Researcher: The surface in question is a pocket and its rim on a bacterial 3-hydroxyanthranilate 3,4-dioxygenase, covered by a nanobody.

The target is: MQLQYGMPLNLLDWAERNKGELKPPVCNAAIWPDGNYIINMVGGPNTRTDFHDNPTEEIFYQIKGNAYINVWDRGRFERIDLREGDVFLLPAHVIHSPQRPEPGLCFLVEQPRPPGAHDSLHWYCPVCAGEIWHISKQLESLVDDLPKAYQAFYAIGEEGRRCKHCGTVHPGKDYAAWHDMHLRAQH

The starting binder, numbered sequentially rather than by an antibody scheme, is: DVQLVESGGGLVQPGGSLRLSCAASGDTDSIERTGWYRQAPGKQRELVATITSGGDTYYADSVKGRFTISRDNAKNTVYLQMNSLRPEDTAVYYCNAKRGVSDSYSQQYWGQGTLVTVSS

The predicted pose of the binder on its target:
Amino acid sequence: MQLQYGMPLNLLDWAERNKGELKPPVCNAAIWPDGNYIINMVGGPNTRTDFHDNPTEEIFYQIKGNAYINVWDRGRFERIDLREGDVFLLPAHVIHSPQRPEPGLCFLVEQPRPPGAHDSLHWYCPVCAGEIWHISKQLESLVDDLPKAYQAFYAIGEEGRRCKHCGTVHPGKDYAAWHDMHLRAQH
Amino acid sequence: DVQLVESGGGLVQPGGSLRLSCAASGDTDSIERTGWYRQAPGKQRELVATITSGGDTYYADSVKGRFTISRDNAKNTVYLQMNSLRPEDTAVYYCNAKRGVSDSYSQQYWGQGTLVTVSS
Repeated sequence: MQLQYGMPLNLLDWAERNKGELKPPVCNAAIWPDGNYIINMVGGPNTRTDFHDNPTEEIFYQIKGNAYINVWDRGRFERIDLREGDVFLLPAHVIHSPQRPEPGLCFLVEQPRPPGAHDSLHWYCPVCAGEIWHISKQLESLVDDLPKAYQAFYAIGEEGRRCKHCGTVHPGKDYAAWHDMHLRAQH
Repeated sequence: DVQLVESGGGLVQPGGSLRLSCAASGDTDSIERTGWYRQAPGKQRELVATITSGGDTYYADSVKGRFTISRDNAKNTVYLQMNSLRPEDTAVYYCNAKRGVSDSYSQQYWGQGTLVTVSS
């Protein structure tokens, strides 16, 4: 019997053999790049300021180290911790932003997108949670289409990143600044 | 996009040496990691060595001390110097280049592969 994707593999052995791919500057690698599902190992550190609206579900298995997911829900931010050993099934359309401030390993599974489905990226004000900017796209290729969306946001300049509700200038890709602004605003 | 062309494979005796080259063309300025993978018949593709845009290197345990990855930025070319070759190094060697998209995704480019046969 010859199986298209090979025999079962040991996930920790795979991560060890591929650890050179699981740290900065590119902290992720596909385990079966030719498979129908998107199945990636995600290392760290790596943080982000965009929030993702995925039309399908995502499975997070935090194998090593700790991470967390910022969620935007109806004008509020919530935090979901991913502690070592946690498994989490994220429902479709939960607007989320995973944060990986330290080295670690996360096994991530995503569904293939159904025809006509849109992914969107959103940037929210850290102070008032108002939307700064978003882009929505029917993706033909995640890896080819998403870089264009990020570049479009980063190109709008300081005035384009100014929150229309409270005047705060969104810090672009600087998550440390975003997080500091958010923490101060909670006071 | 990015195109990768490997060269330098061939037949060599155990203990011998080969130097593989991976020439990159196209939109290469944002490539963050370039590396070599290999695949022997009936086996899964495995990571051999990588070099980052900043010059950091990584080697699989099976090749440490025998293989050296290096970069010539003027030629947009990455090399794999393979010394003290063994029959178990026999495989098709593939060049790979990566660009991060997010914490969870990356853009990858692959060459067509170059065959290395180590046989007496």

How do they meet?

Modeller: All structures and binding effects here come from computation, not measurement. The binder's CDR3 runs along target Asn28 into the pocket, where its Asp103 pairs with target Arg48. On the rim, binder Arg33 and Lys98 form salt bridges with target Glu21. Each candidate carries binder mutations and is compared with the template, the best design so far.

Researcher: What does p.Tyr105His/p.Gln107Asp do?

Modeller: Predicted affinity is lower. Tyr105 lies against target Leu142 and Leu146 and hydrogen-bonds to Glu110, whereas the smaller histidine only grazes Ile38. Asp107 loses glutamine's hydrogen bond to target Asp144, which may repel it.

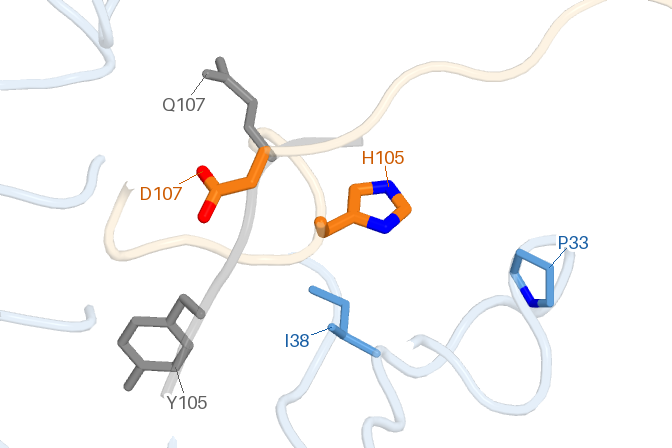
The p.Tyr105His/p.Gln107Asp site near target Pro33 and Ile38, with old side chains gray, new ones orange and target residues blue. Here and below, any dashes link polar atoms that lie close in one sampled model; the description keeps to bonds found in a majority of the models.

Researcher: And p.Tyr58Asn/p.Lys98His/p.Ser106Glu?

Modeller: It comes out far behind in the prediction, with no reliable placement. Histidine probably cannot sustain Lys98's salt bridge to target Glu21, and glutamate may not fit where Ser106 bonds to target Asn28.

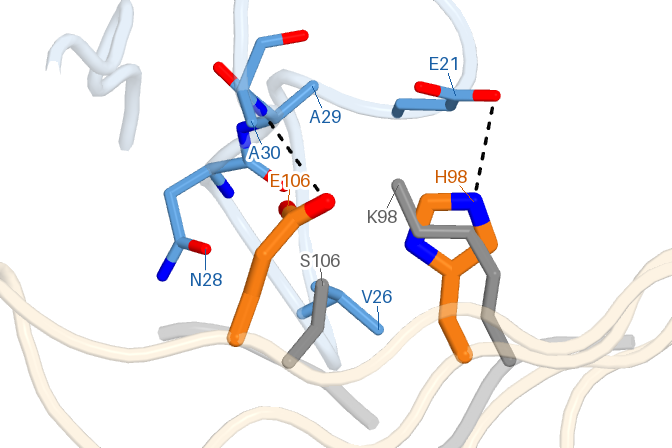
The p.Ser106Glu/p.Lys98His mutations beside target Glu21, Val26 and Asn28.

Researcher: What about p.Arg33Pro/p.Ser102Tyr/p.Asp103Leu?

Modeller: This is predicted to be very harmful, and the binding mode is uncertain. Proline cannot reproduce Arg33's hydrogen bonds to the target backbone, nor leucine Asp103's pairing with target Arg48. Either loss could matter.

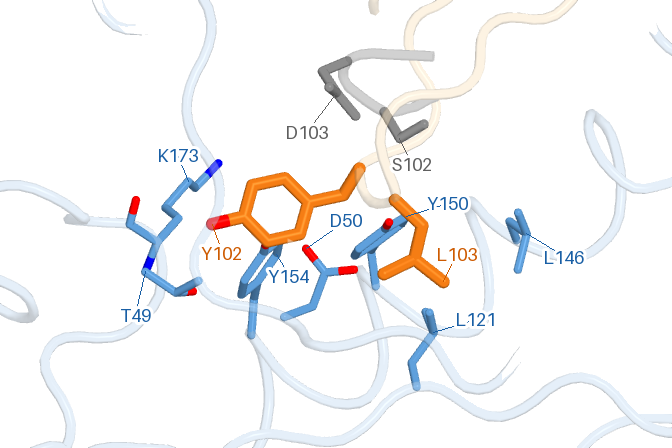
The p.Asp103Leu/p.Ser102Tyr mutations overlaid on the template's pose, near target Asp50 and Tyr150.

Researcher: How does p.Tyr58Asn/p.Lys98Phe/p.Ser102Arg fare?

Modeller: Predicted affinity is much lower, and the binder shifts. Phe98 touches target Val26 but gives up the Glu21 salt bridge. Arg102 pairs with target Asp50, yet approaches the like-charged Arg48. Asn58 hardly reaches the rim.

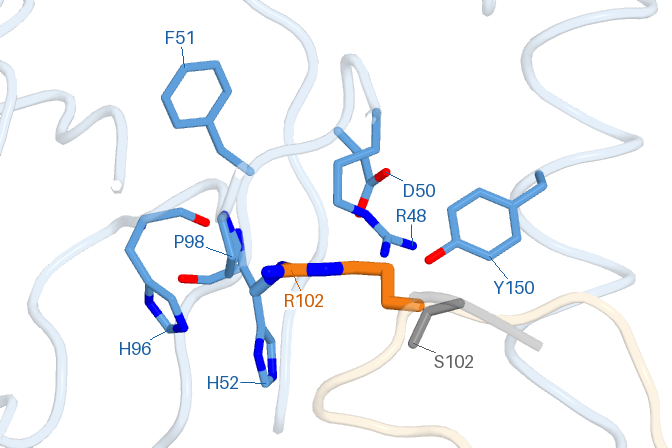
The p.Ser102Arg mutation among target Arg48, Asp50, His52 and Tyr150.

Researcher: And p.Lys98Pro/p.Gly100His?

Modeller: The pair falls far behind in the prediction and yields no trustworthy complex. Gly100 only brushes target Val26, so the likelier cost is proline, which removes Lys98's charge and constrains the base of CDR3.

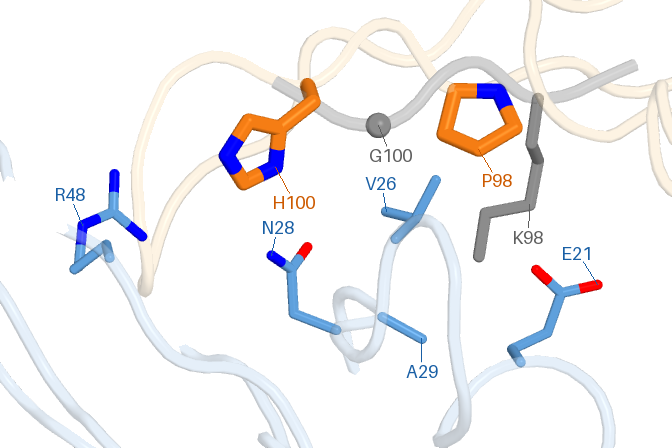
The p.Lys98Pro/p.Gly100His mutations near target Glu21, Val26 and Asn28.

Researcher: What happens with p.Tyr58Glu/p.Ser104Pro?

Modeller: Predicted affinity is lower. Glu58 gains a salt bridge to target Lys23 and Pro104 meets target Leu108, but Ser104's backbone hydrogen bond to target Asn40 disappears. The binder moves, separating its Arg33 from target Glu21.

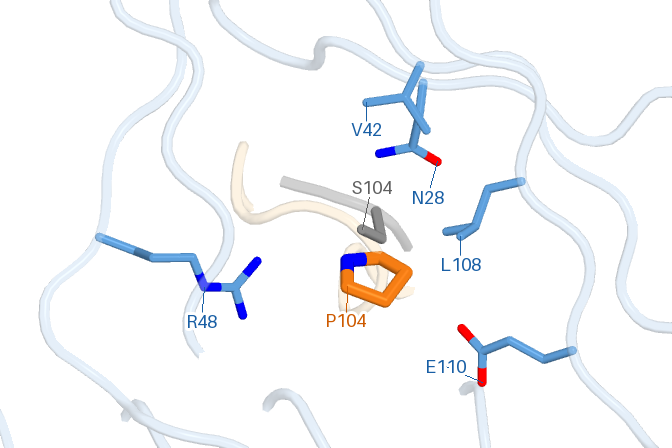
The p.Ser104Pro mutation beside target Val42, Leu108 and Glu110.

Researcher: And p.Lys98Leu/p.Ser102Tyr?

Modeller: The prediction puts it far behind, without a dependable pose. Leucine offers target Glu21 no charge, and tyrosine may be too bulky where little Ser102 tucks against target Tyr150.

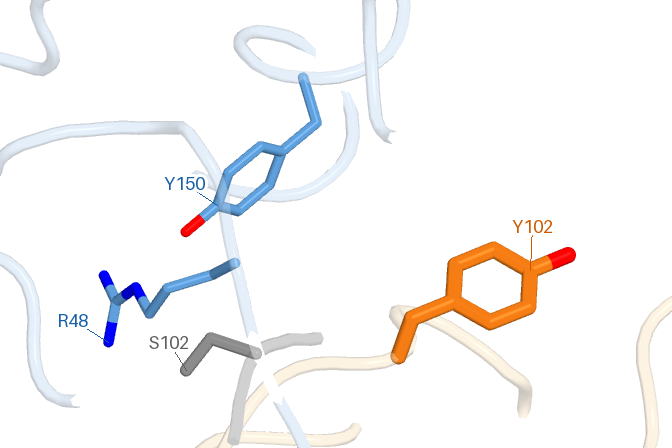
The p.Ser102Tyr mutation overlaid on the template's pose, with target Arg48 and Tyr150.

Researcher: What of p.Glu32Tyr/p.Tyr58Glu/p.Val101Leu?

Modeller: Together they are predicted to be very harmful. Tyr32 keeps glutamate's contacts, and Glu58 again finds target Lys23. Val101, however, nestles against target Val143, Leu146 and Pro147, while leucine reaches only Pro147. Binder residues 103 and 104 lose backbone hydrogen bonds, suggesting a disturbed loop.

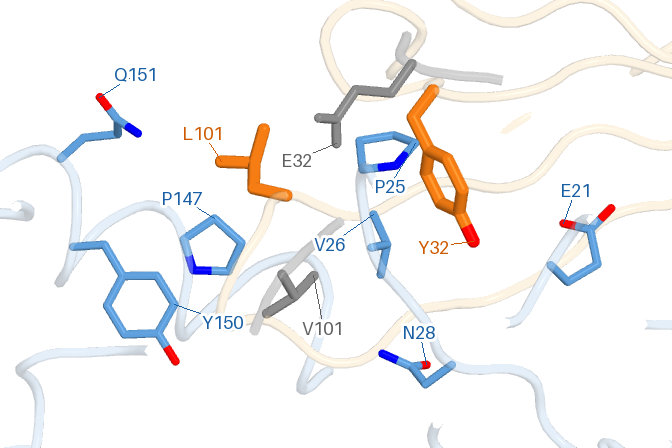
The p.Val101Leu/p.Glu32Tyr mutations with target Pro25, Val26 and Pro147.

Researcher: And p.Tyr58Phe/p.Gly100Arg?

Modeller: Predicted affinity is higher, and this becomes the template. Phe58 covers target Lys19 and Gly20 as tyrosine does. Arg100 lies along target Val26 and hydrogen-bonds to Asn46, which also gains a bond to binder Asp103's backbone. These additions plausibly outweigh the backbone contacts that binder Arg33 loses.

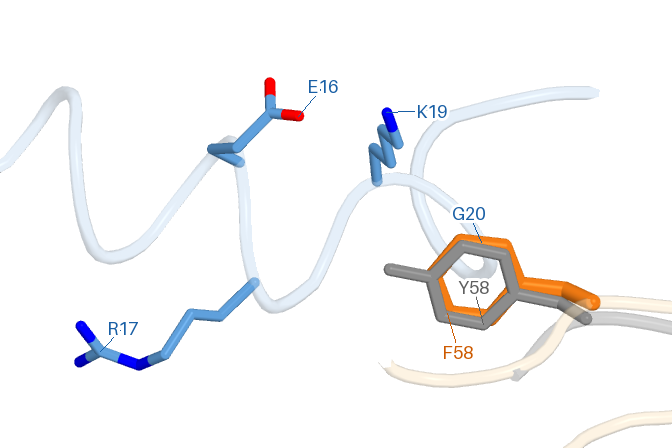
The p.Tyr58Phe mutation beside target Arg17, Lys19 and Gly20.

Researcher: What does p.Phe58Lys/p.Ser102Pro do?

Modeller: It trails badly in the prediction, and the binder is displaced. Lys58 makes no lasting contact, perhaps because the target's rim is already rich in lysine. Pro102 loses serine's backbone bond to target Asn28 and its contact with Tyr150.

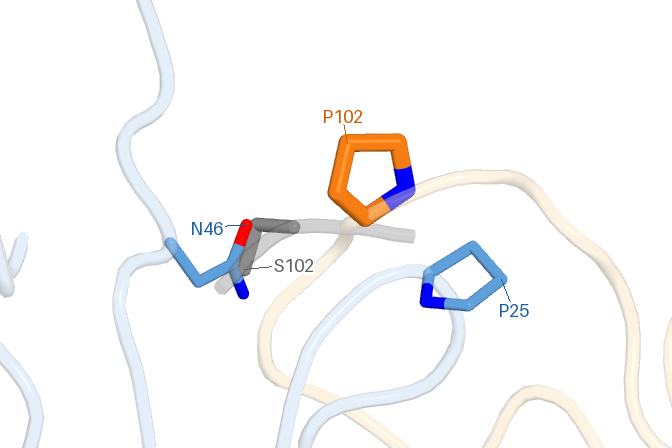
The p.Ser102Pro site near target Pro25 and Asn46, with the old binder overlaid on the new pose.

Researcher: And p.Glu32Asp/p.Ser104Arg?

Modeller: This comes out ahead in the prediction, and both mutations join the template. Asp32 still touches target Pro25. Where serine offers only a backbone bond, Arg104 forms salt bridges with target Glu58 and Glu110 and rests against Leu108. Reaching that acidic patch probably compensates for approaching target Arg48.

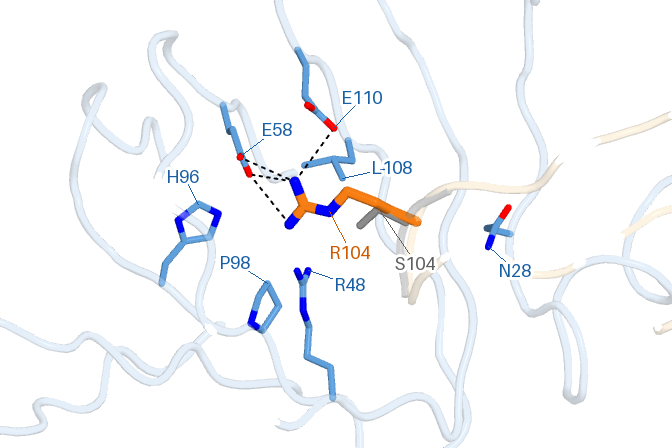
The p.Ser104Arg mutation among target Arg48, Glu58, Leu108 and Glu110.

Researcher: How about p.Arg99Leu/p.Arg100Gln?

Modeller: These are predicted to be harmful. Arg99 has no stable partner, and leucine adds little. Gln100 keeps the bond to target Asn46, but binder Ser102 and Asp103 lose their backbone bonds to target Asn28, so CDR3 seems less well seated.

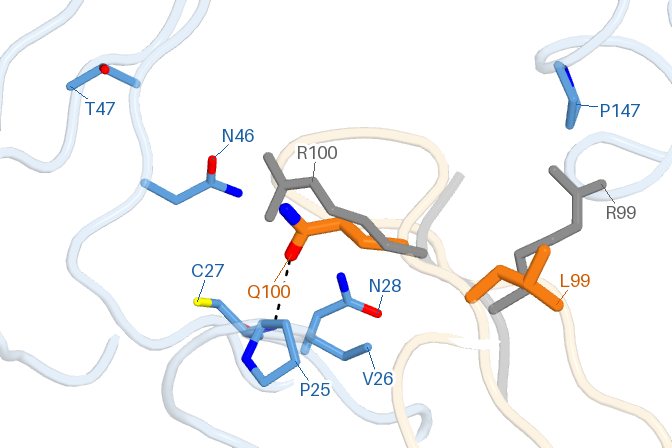
The p.Arg100Gln/p.Arg99Leu mutations near target Val26, Cys27 and Asn46.

Researcher: And p.Thr52Trp/p.Arg104His?

Modeller: Predicted affinity is far lower. Trp52 extends threonine's contact from target Pro25 to Val26, but binder Arg100 loses its bonds to target Val26 and Asn46. His104, shorter and mostly neutral, touches target Val42 and Leu108 without arginine's salt bridges.

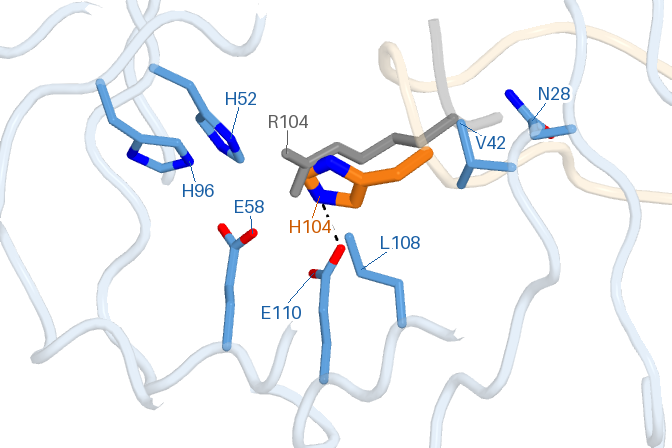
The p.Arg104His mutation among target Val42, Glu58, Leu108 and Glu110.

Researcher: What about p.Thr52Gly/p.Val101Ile/p.Ser106Arg?

Modeller: The prediction leaves it far behind. Gly52 lets go of target Pro25, and Ile101 of target Pro147. Arg106 gains a salt bridge with target Glu21, but binder Arg100 again loses hydrogen bonds, possibly through crowding around target Val26.

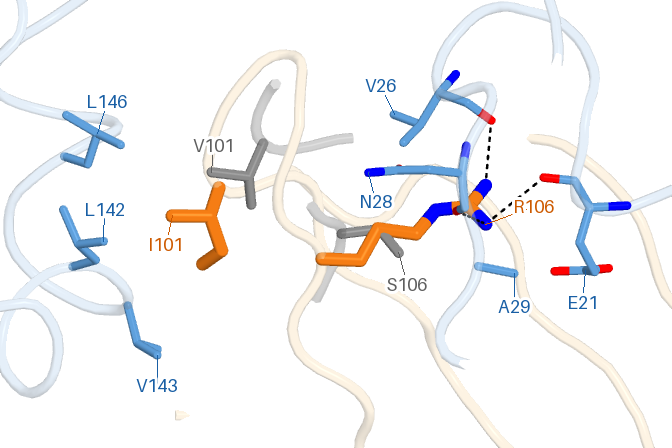
The p.Val101Ile/p.Ser106Arg mutations with target Glu21, Val26, Val143 and Leu146.

Researcher: And p.Asp103Glu/p.Arg104Tyr/p.Ser106Arg?

Modeller: The set is predicted to be very harmful, with no credible docking. Tyrosine cannot supply Arg104's charge, while longer side chains at 103 and 106 may strain the loop's fit against target Arg48 and Asn28.

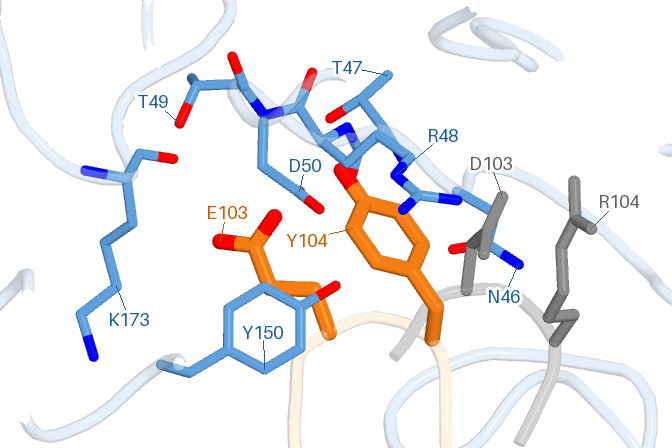
The p.Arg104Tyr/p.Asp103Glu mutations overlaid on the template's pose, near target Asn46, Arg48 and Asp50.

Researcher: How does p.Phe58Asp/p.Arg100Tyr/p.Arg104Ser compare?

Modeller: Predicted affinity is lower. Asp58 pairs with target Lys23, and Tyr100 still contacts target Val26 and Asn46, though without arginine's bonds to the target backbone. Returning to Ser104 forfeits the pocket salt bridges, a likely cost.

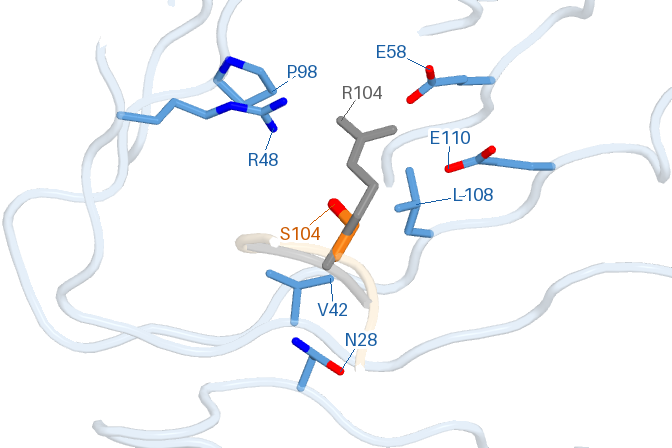
The p.Arg104Ser mutation near target Glu58, Leu108 and Glu110.

Researcher: And p.Thr52Ala/p.Phe58Asn/p.Gln107His?

Modeller: It comes out ahead in the prediction and becomes the template. Asn58 trades ring contact with target Lys19 for a hydrogen bond to Arg17's backbone. Ala52 scarcely meets target Pro25, and His107 stays against target Val143 without glutamine's hydrogen bonds. Binder Thr50 and Asp56 now engage target Glu21 and Lys23 respectively, so smaller CDR2 residues may let the rim settle closer. Asn58's earlier setbacks may reflect the accompanying mutations, including the loss of Lys98.

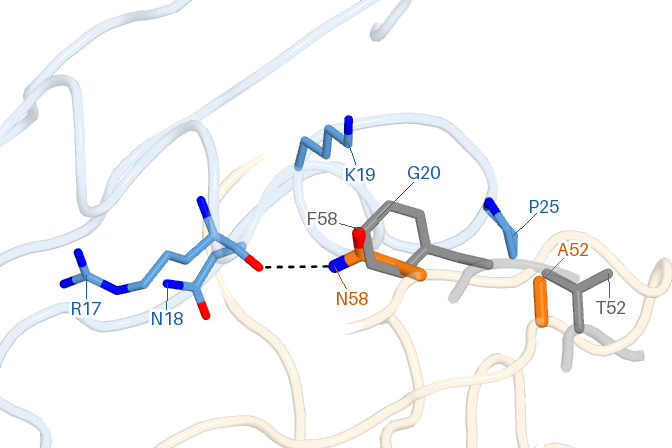
The p.Phe58Asn/p.Thr52Ala mutations with target Arg17, Gly20 and Pro25.

Researcher: What does p.Asn58His/p.Lys98His/p.Arg104Tyr do?

Modeller: Predicted affinity is much lower, and the binder shifts. His58 loses the bond to target Arg17. His98 hydrogen-bonds to target Glu21, but the salt bridges to it from binder positions 98 and 33 vanish. Tyr104 lies against target Arg48 and Pro98, abandoning the pocket glutamates.

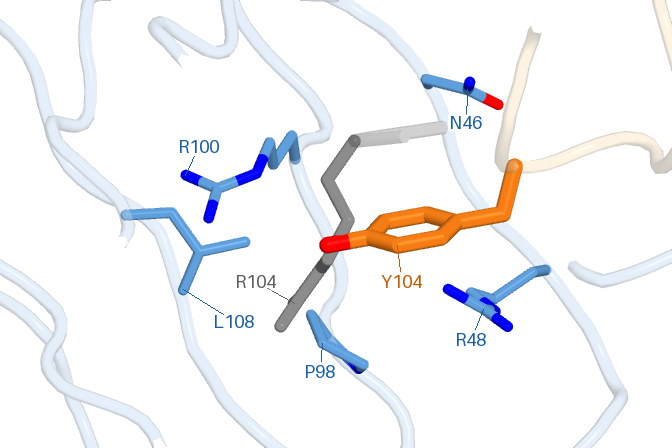
The p.Arg104Tyr site near target Arg48 and Pro98, with the old binder overlaid on the new pose.

Researcher: Which design is best overall?

Modeller: The one carrying p.Glu32Asp/p.Thr52Ala/p.Tyr58Asn/p.Gly100Arg/p.Ser104Arg/p.Gln107His. Its predicted affinity is far higher than the starting binder's, and its interface is confidently modelled.

Its sequence is: DVQLVESGGGLVQPGGSLRLSCAASGDTDSIDRTGWYRQAPGKQRELVATIASGGDTNYADSVKGRFTISRDNAKNTVYLQMNSLRPEDTAVYYCNAKRRVSDRYSHQYWGQGTLVTVSS

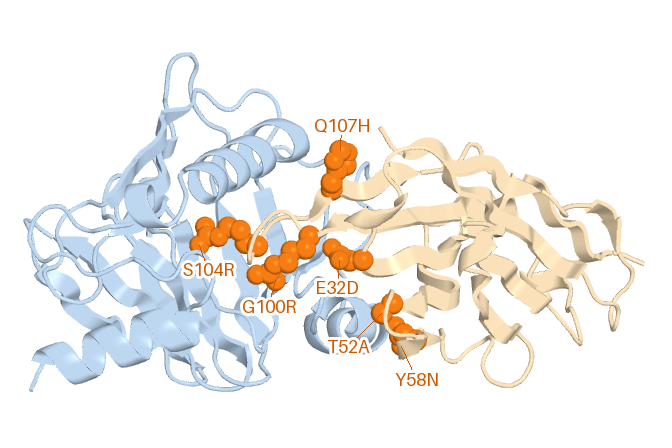
The final complex, with the target pale blue, the binder pale orange and side chains that differ from the start as orange spheres.

Researcher: What does this target want from a binder?

Modeller: Mutations always come in groups here, so individual roles are inferred. The predictions favor positive side chains facing the target's glutamates: binder Arg33 and Lys98 at Glu21, and binder Arg104 at Glu58 and Glu110. They also favor binder Arg100 reaching target Val26 and Asn46, and a short acid at binder 103 for target Arg48.

Small serines at binder 102 and 106 appear to suit the close fit along target Asn28, while binder Val101 and Tyr105 cover the hydrophobic patch around target Leu146. In CDR2, the favored combination is alanine at 52 with neutral, polar asparagine at 58.

The predictions argue against replacing Lys98 or Arg104, enlarging 101, 102 or 106, putting a charge at 58, and introducing proline into the binding loops. A new salt bridge seldom seems to pay when the loop's backbone hydrogen bonds are lost with it.